Design review of a minibinder against large ribosomal subunit protein eL22

The target was large ribosomal subunit protein eL22, from Euarchontoglires, and the sequence used may represent one domain of it.

Target sequence: MGGQKKKQVLKFTLDCTHPVEDGIMDAANFEQFLQERIKVNGKAGNLGGGVVTIERSKSKITVTSEVPFSKRYLKYLTKKYLKKNNLGDWLCVVINQDEEEEEDKD

Starting design, an 81-residue minibinder: GEEEEFEIEIEFESDGKTIALIIAILLVEEEKEIINFHLFYEDDDDDDDEIVLTKKQKKELKKELKKRGLPADDIIKKIEQ

Every structure and binding outcome described here was predicted by computation, and none was measured.

The first design changed the binder's third strand with H38K, and was predicted to bind far more weakly than the starting design. His38 had hydrogen-bonded to the backbone of target Lys39 and rested against target Phe69 and Tyr73. With lysine there, the binder could not be placed reliably on the target, so the new contacts are unknown. A flexible, positive chain is probably a poor substitute for a compact ring that can both pack and hydrogen-bond, particularly on so basic a surface. The change was dropped.

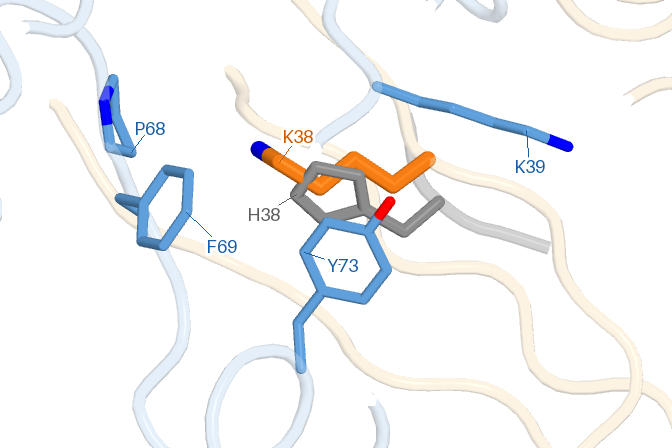
H38K is shown with the old side chain in gray, the new one in orange, and target Lys39, Pro68, Phe69 and Tyr73 in blue. Each close-up shows one of several predicted models, with close polar atoms joined by dashes; the discussion ignores those that don't recur across predictions.

E7Y, on the binder's first strand, left predicted binding about the same. Glu7 had only grazed the target loop of Pro68, Phe69 and Ser70, whereas the tyrosine lay against Pro68 and Ser70. Binder Asp45 also came into contact with target Lys83. These added contacts brought no clear gain, and the starting design remained the running best.

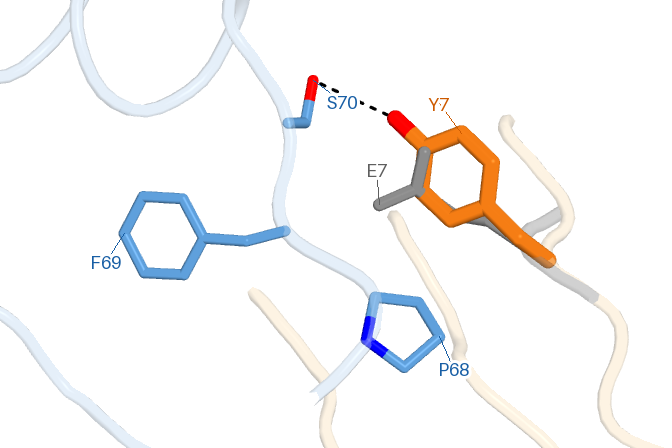
E7Y is shown beside target Pro68, Phe69 and Ser70.

Combining N36W and H38L on the third strand was predicted to weaken binding. Binder Asn36 had sat against target Val40 and Val67 while hydrogen-bonding to the backbone of target Asn41 and Pro68. Neither tryptophan nor leucine can reproduce the polar bonding of the residue it replaced, and this design had no dependable bound structure. Lost backbone bonds and crowding by tryptophan are plausible causes, but the two changes could not be separated. Neither was kept.

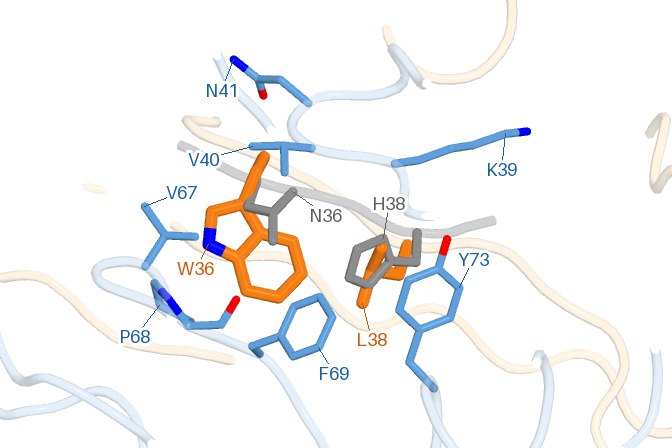
N36W and H38L are shown with target Lys39, Val40, Asn41, Val67, Pro68, Phe69 and Tyr73.

A24F, on the binder's second strand, was predicted to strengthen binding. Alanine had reached only target Pro68, while the phenylalanine ring extended across Pro68, Phe69 and Ser70. Nearby, binder His38 gained contact with target Ser70, and binder Asn36 lost its contact with target Val67. The ring probably covered loop surface that a methyl group had left open, and proline is a good packing partner for aromatic side chains. This design became the running best.

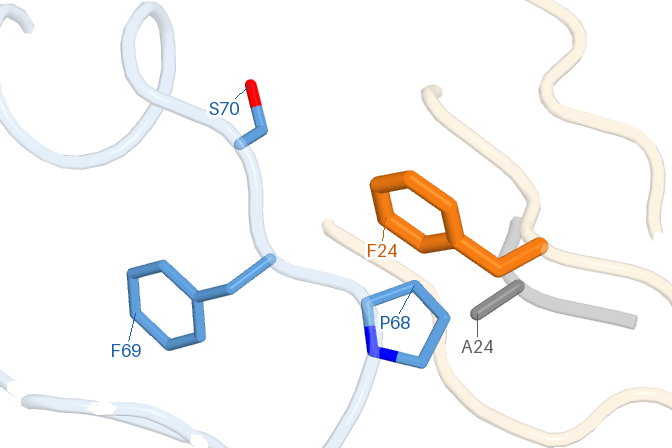
A24F is shown beside target Pro68, Phe69 and Ser70.

Predicted binding held steady with D43E and D47N, both in the binder's acidic loop. Asp43 had brushed target Lys79, and the glutamate found no lasting partner. Position 47 hydrogen-bonded to target Lys80 through its own backbone, so asparagine retained that bond despite losing the charge. The pair was not carried forward.

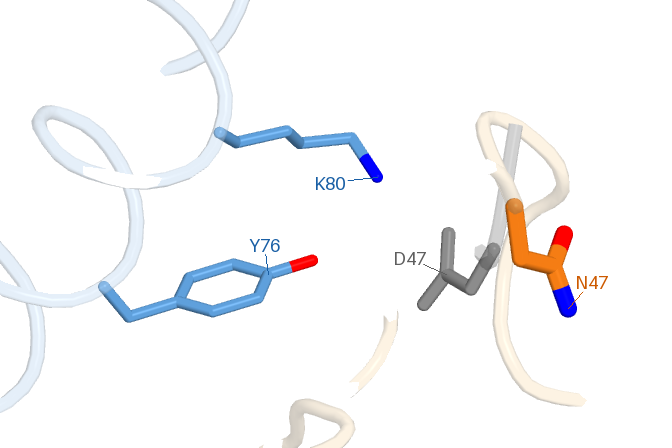
D47N is shown with target Tyr76 and Lys80.

The next design paired T54S, in a binder loop, with K78Y, in its second helix, and was predicted to strengthen binding. Position 54 had no steady contact with the target as either residue. Lys78 had scarcely reached target Asn41, but the tyrosine both lay against it and hydrogen-bonded to it. Elsewhere, binder Asp47 gained a salt bridge and a backbone hydrogen bond to target Arg37, along with contact to target Lys84. The tyrosine is the likelier contributor, since its ring and hydroxyl suit an exposed amide, though it was never tested alone. Both changes entered the running best.

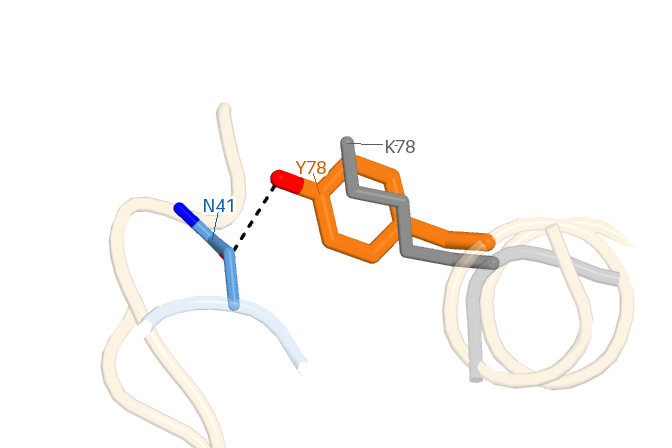
K78Y is shown beside target Asn41.

With A20V on the second strand and I35L on the third, binding was predicted to strengthen. Valine settled against target Arg72, which alanine had only skimmed. Leu35 did what isoleucine had done, contacting target Pro68 and hydrogen-bonding through its backbone to target Asn41. A salt bridge between binder Asp47 and target Lys84 was lost. Valine favors strands and can cover the hydrocarbon part of an arginine, which may explain the gain, but a better fit of leucine cannot be excluded. Both changes were carried forward in the new running best.

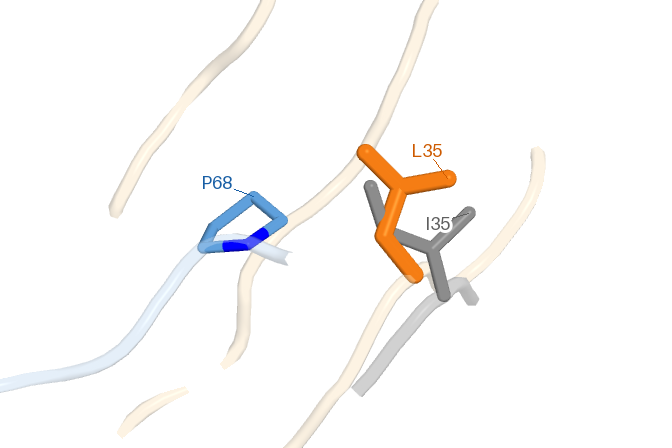
I35L is shown beside target Pro68.

F37Y on the third strand and D46E in the acidic loop made no appreciable difference to predicted binding. Tyrosine lay on target Asn41 and Gly42 as phenylalanine had, and its hydroxyl added no bond to the target. Glu46 preserved the hydrogen bond from the binder's backbone to target Lys80. The running best stayed as it was.

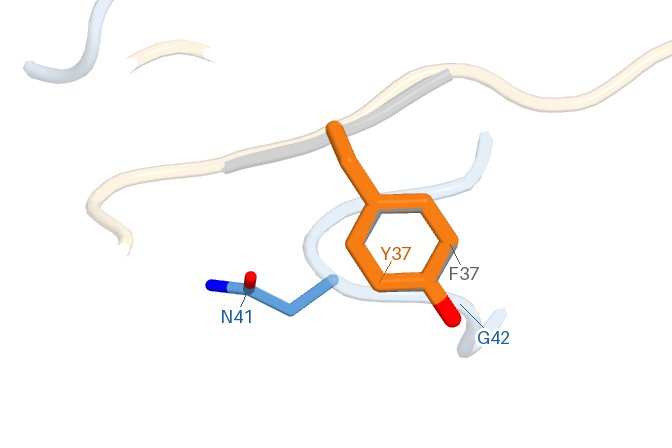
F37Y is shown with target Asn41 and Gly42.

A design with S14A on the first strand and I23V on the second was predicted to bind about as well as the running best. Neither position engaged the target before or after. A salt bridge appeared between binder Glu42 and target Lys79 without a clear benefit, and the changes were set aside.

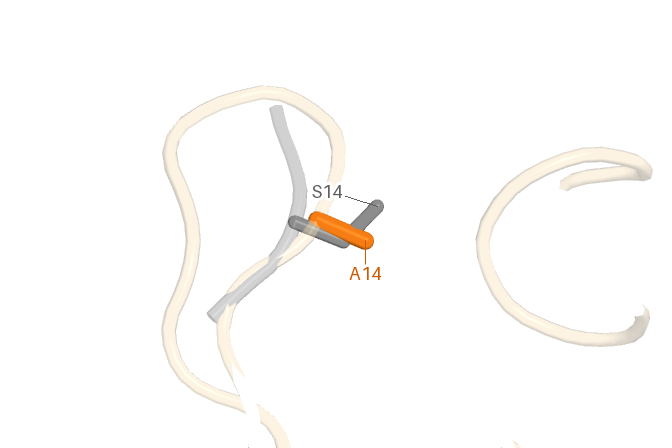
S14A is shown, with no target residue near enough to be drawn.

F40Y, on the third strand, had little effect on predicted binding. The binder's ring still lay against target Tyr73 and Tyr76, and the new hydroxyl hydrogen-bonded to target Arg72. Such a bond may do little more than replace bonds to water, so the shared aromatic ring probably mattered more. Phe40 was retained.

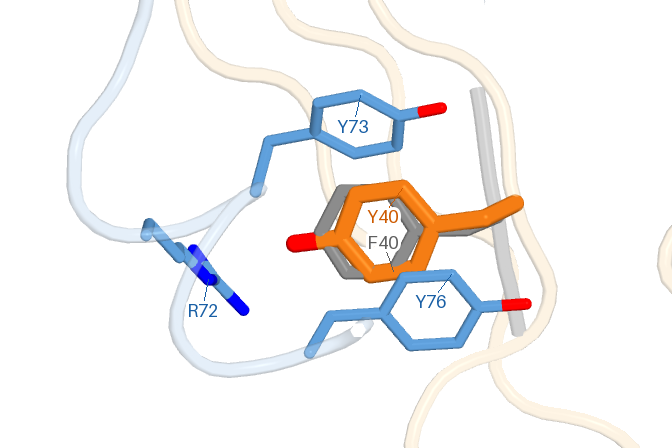
F40Y is shown with target Arg72, Tyr73 and Tyr76.

F37T on the third strand, together with D49T in the acidic loop, was predicted to weaken binding sharply. Thr37 no longer reached target Asn41 and Gly42. Asp49 had formed a salt bridge with target Arg37, a backbone hydrogen bond to target Lys39 and a contact with target Lys80, whereas threonine kept only a glancing touch on Arg37. Binder Leu35 and Asn36 also lost their hydrogen bonds to target Asn41, and binder Asp43 lost a salt bridge to target Lys79. A regained backbone bond from binder Asp47 to Lys80 did not compensate. The losses suggest a broad loosening of the interface, to which either change could have contributed. Both were discarded.

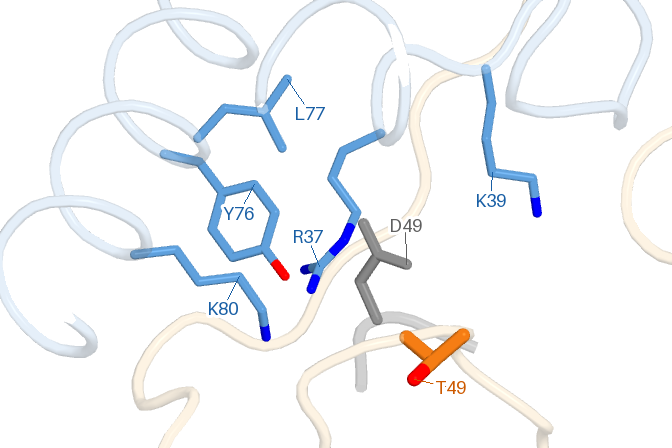
D49T is shown with target Arg37, Lys39, Tyr76, Leu77 and Lys80.

Predicted binding was essentially unchanged by T18R on the second strand and E29D in a binder loop. Neither the old nor the new side chains held a steady contact with the target, which fits the outcome. The running best was left alone.

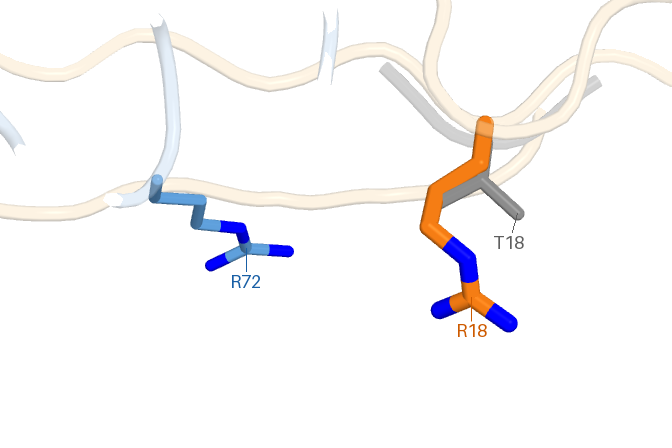
T18R is shown with target Arg72.

I22Y on the second strand and D47Y in the acidic loop were together predicted to weaken binding. Ile22 had lain against target Ser70 and Arg72. The tyrosine left Arg72, contacting target Pro68, Phe69 and Ser70 and hydrogen-bonding to the Phe69 backbone. Binder His38 lost its hydrogen bond to the Ser70 backbone, while binder Phe40 gained contact with Arg72. Tyr47 gave up the aspartate's hold on target Arg37 and Lys84 and merely grazed target Lys80. Tyr22 may have crowded a patch already served by binder Phe24, or the loop's lost contacts may have been responsible. Neither change was kept.

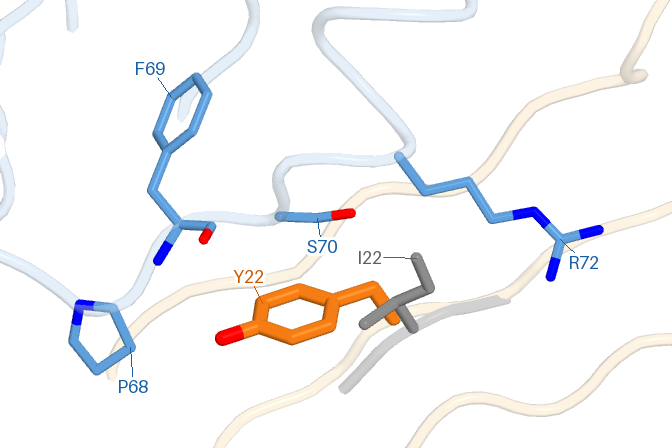
I22Y is shown with target Pro68, Phe69, Ser70 and Arg72.

D46E, now made alone, neither strengthened nor weakened predicted binding appreciably. The hydrogen bond to target Lys80 came from the binder's backbone and survived the longer side chain, as it had alongside F37Y. Asp46 stayed.

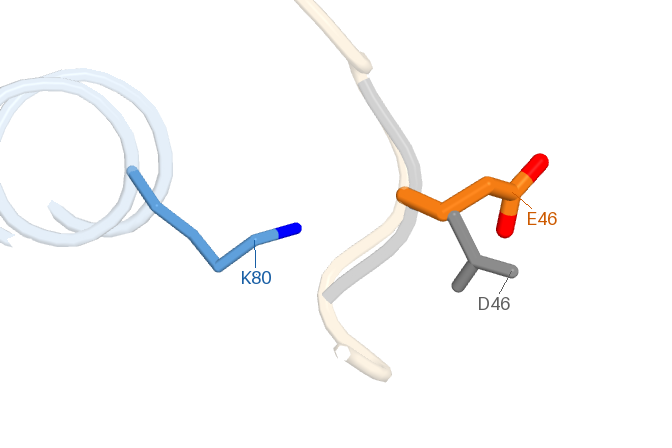
D46E is shown beside target Lys80.

A large weakening of binding was predicted for V20D with F24M, both on the second strand. Asp20 traded valine's packing against target Arg72 for a salt bridge with it. Met24 contacted only target Pro68, giving up Phe69 and Ser70. Losing the ring probably cost something, given the earlier gain from A24F alone. Aspartate may also have hurt, since it suits strands poorly and Arg72 already had acidic partners in binder Glu9, Glu11 and Glu42. The pair was dropped.

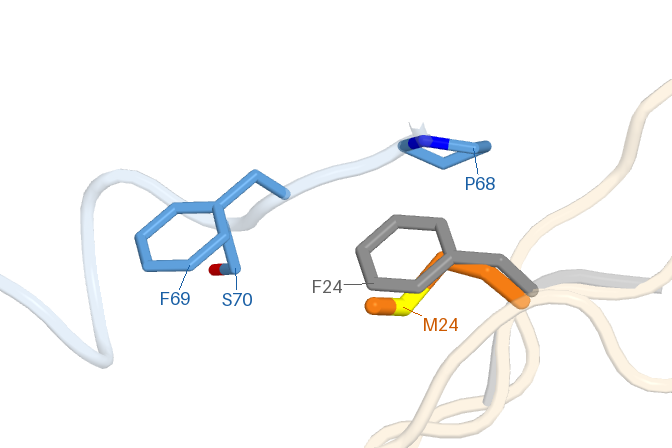
F24M is shown with target Pro68, Phe69 and Ser70.

N36L on the third strand and D47L in the acidic loop were predicted to weaken binding severely. No reliable bound arrangement emerged, so only the old contacts can guide an explanation. Leucine is close to asparagine in size but cannot form its side-chain hydrogen bonds to the backbone of target Asn41 and Pro68. At position 47, it also put a nonpolar group where aspartate had met target Arg37 and Lys84. Both designs that replaced Asn36 fared worse, although each carried another change. These leucines were not adopted.

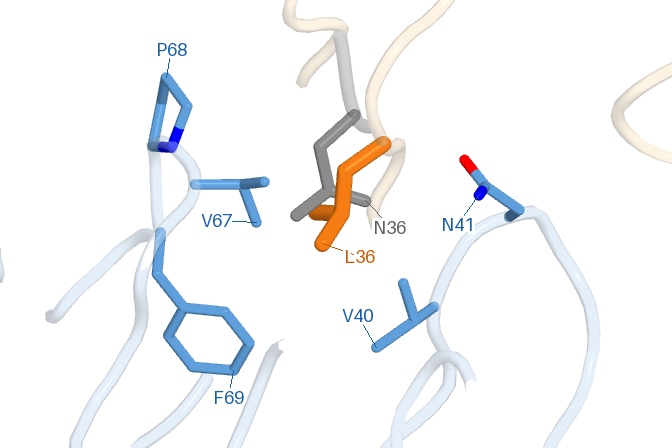
N36L is shown with target Val40, Asn41, Val67, Pro68 and Phe69.

Y41E on the third strand and D47E in the acidic loop left predicted binding level with the running best. Position 41 only skimmed target Tyr76 as either residue. Glu47 lost the salt bridge to target Arg37 but kept its backbone hydrogen bond there and its contact with target Lys84. Binder Phe40 gained contact with target Arg72, and binder Asp49 with target Tyr76. That particular salt bridge therefore seemed dispensable, at least in this combination. The changes were not carried forward.

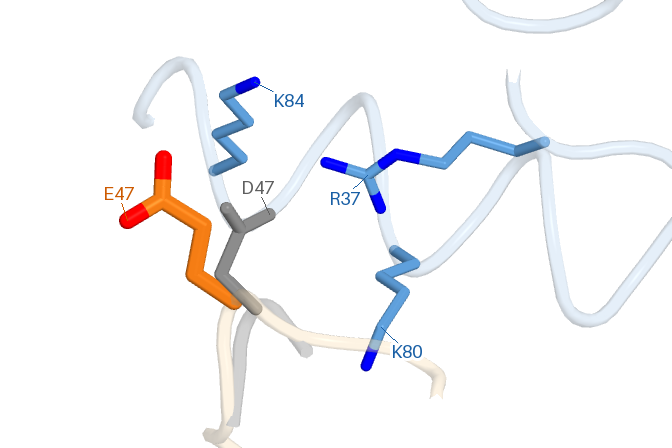
D47E is shown with target Arg37, Lys80 and Lys84.

The best design overall carried A20V, A24F, I35L, T54S and K78Y. It was predicted to bind far more strongly than the starting design, with a confidently modelled interface.

Final design: GEEEEFEIEIEFESDGKTIVLIIFILLVEEEKEILNFHLFYEDDDDDDDEIVLSKKQKKELKKELKKRGLPADDIIKYIEQ

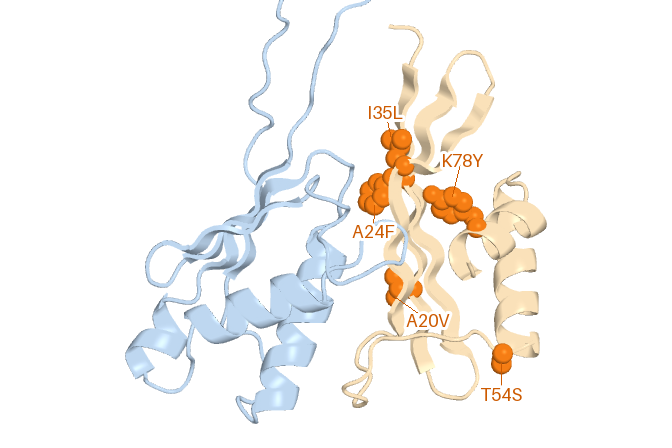
The whole final complex is shown with the target in pale blue, the binder in pale orange, and the side chains that differ from the start as orange spheres.

The predictions favor a binder that covers the target's two loops, Lys39 to Gly42 and Val67 to Ser70, with both packing and backbone hydrogen bonds. The clearest single-change evidence supports an aromatic ring at binder position 24, across target Pro68, Phe69 and Ser70, and keeping histidine at position 38. Combined changes also favor binder Asn36 for its bonds to the target backbone, an aromatic residue at 37 over target Asn41 and Gly42, and Tyr78 beside that same asparagine, with Leu35 bonding to it through the backbone.

Along the target's helices, the predictions favor branched hydrophobic residues at binder positions 20 and 22 against target Arg72, with binder Glu9, Glu11 and Glu42 meeting its charge, though those glutamates were never varied. Either phenylalanine or tyrosine served at position 40, against target Tyr73 and Tyr76. The binder's loop is best kept acidic, including Asp49, where it faces target Arg37, Lys39, Lys79, Lys80, Lys83 and Lys84, although conservative changes at 43, 46 and 47 were tolerated. The predictions argue against lysine at 38 and, less certainly because the changes came in pairs, against hydrophobic residues at 36, 38 or 47, a bulky ring at 22, aspartate at 20, and losing the rings at 24 or 37. An extra hydrogen bond or salt bridge was not by itself a sign of stronger predicted binding.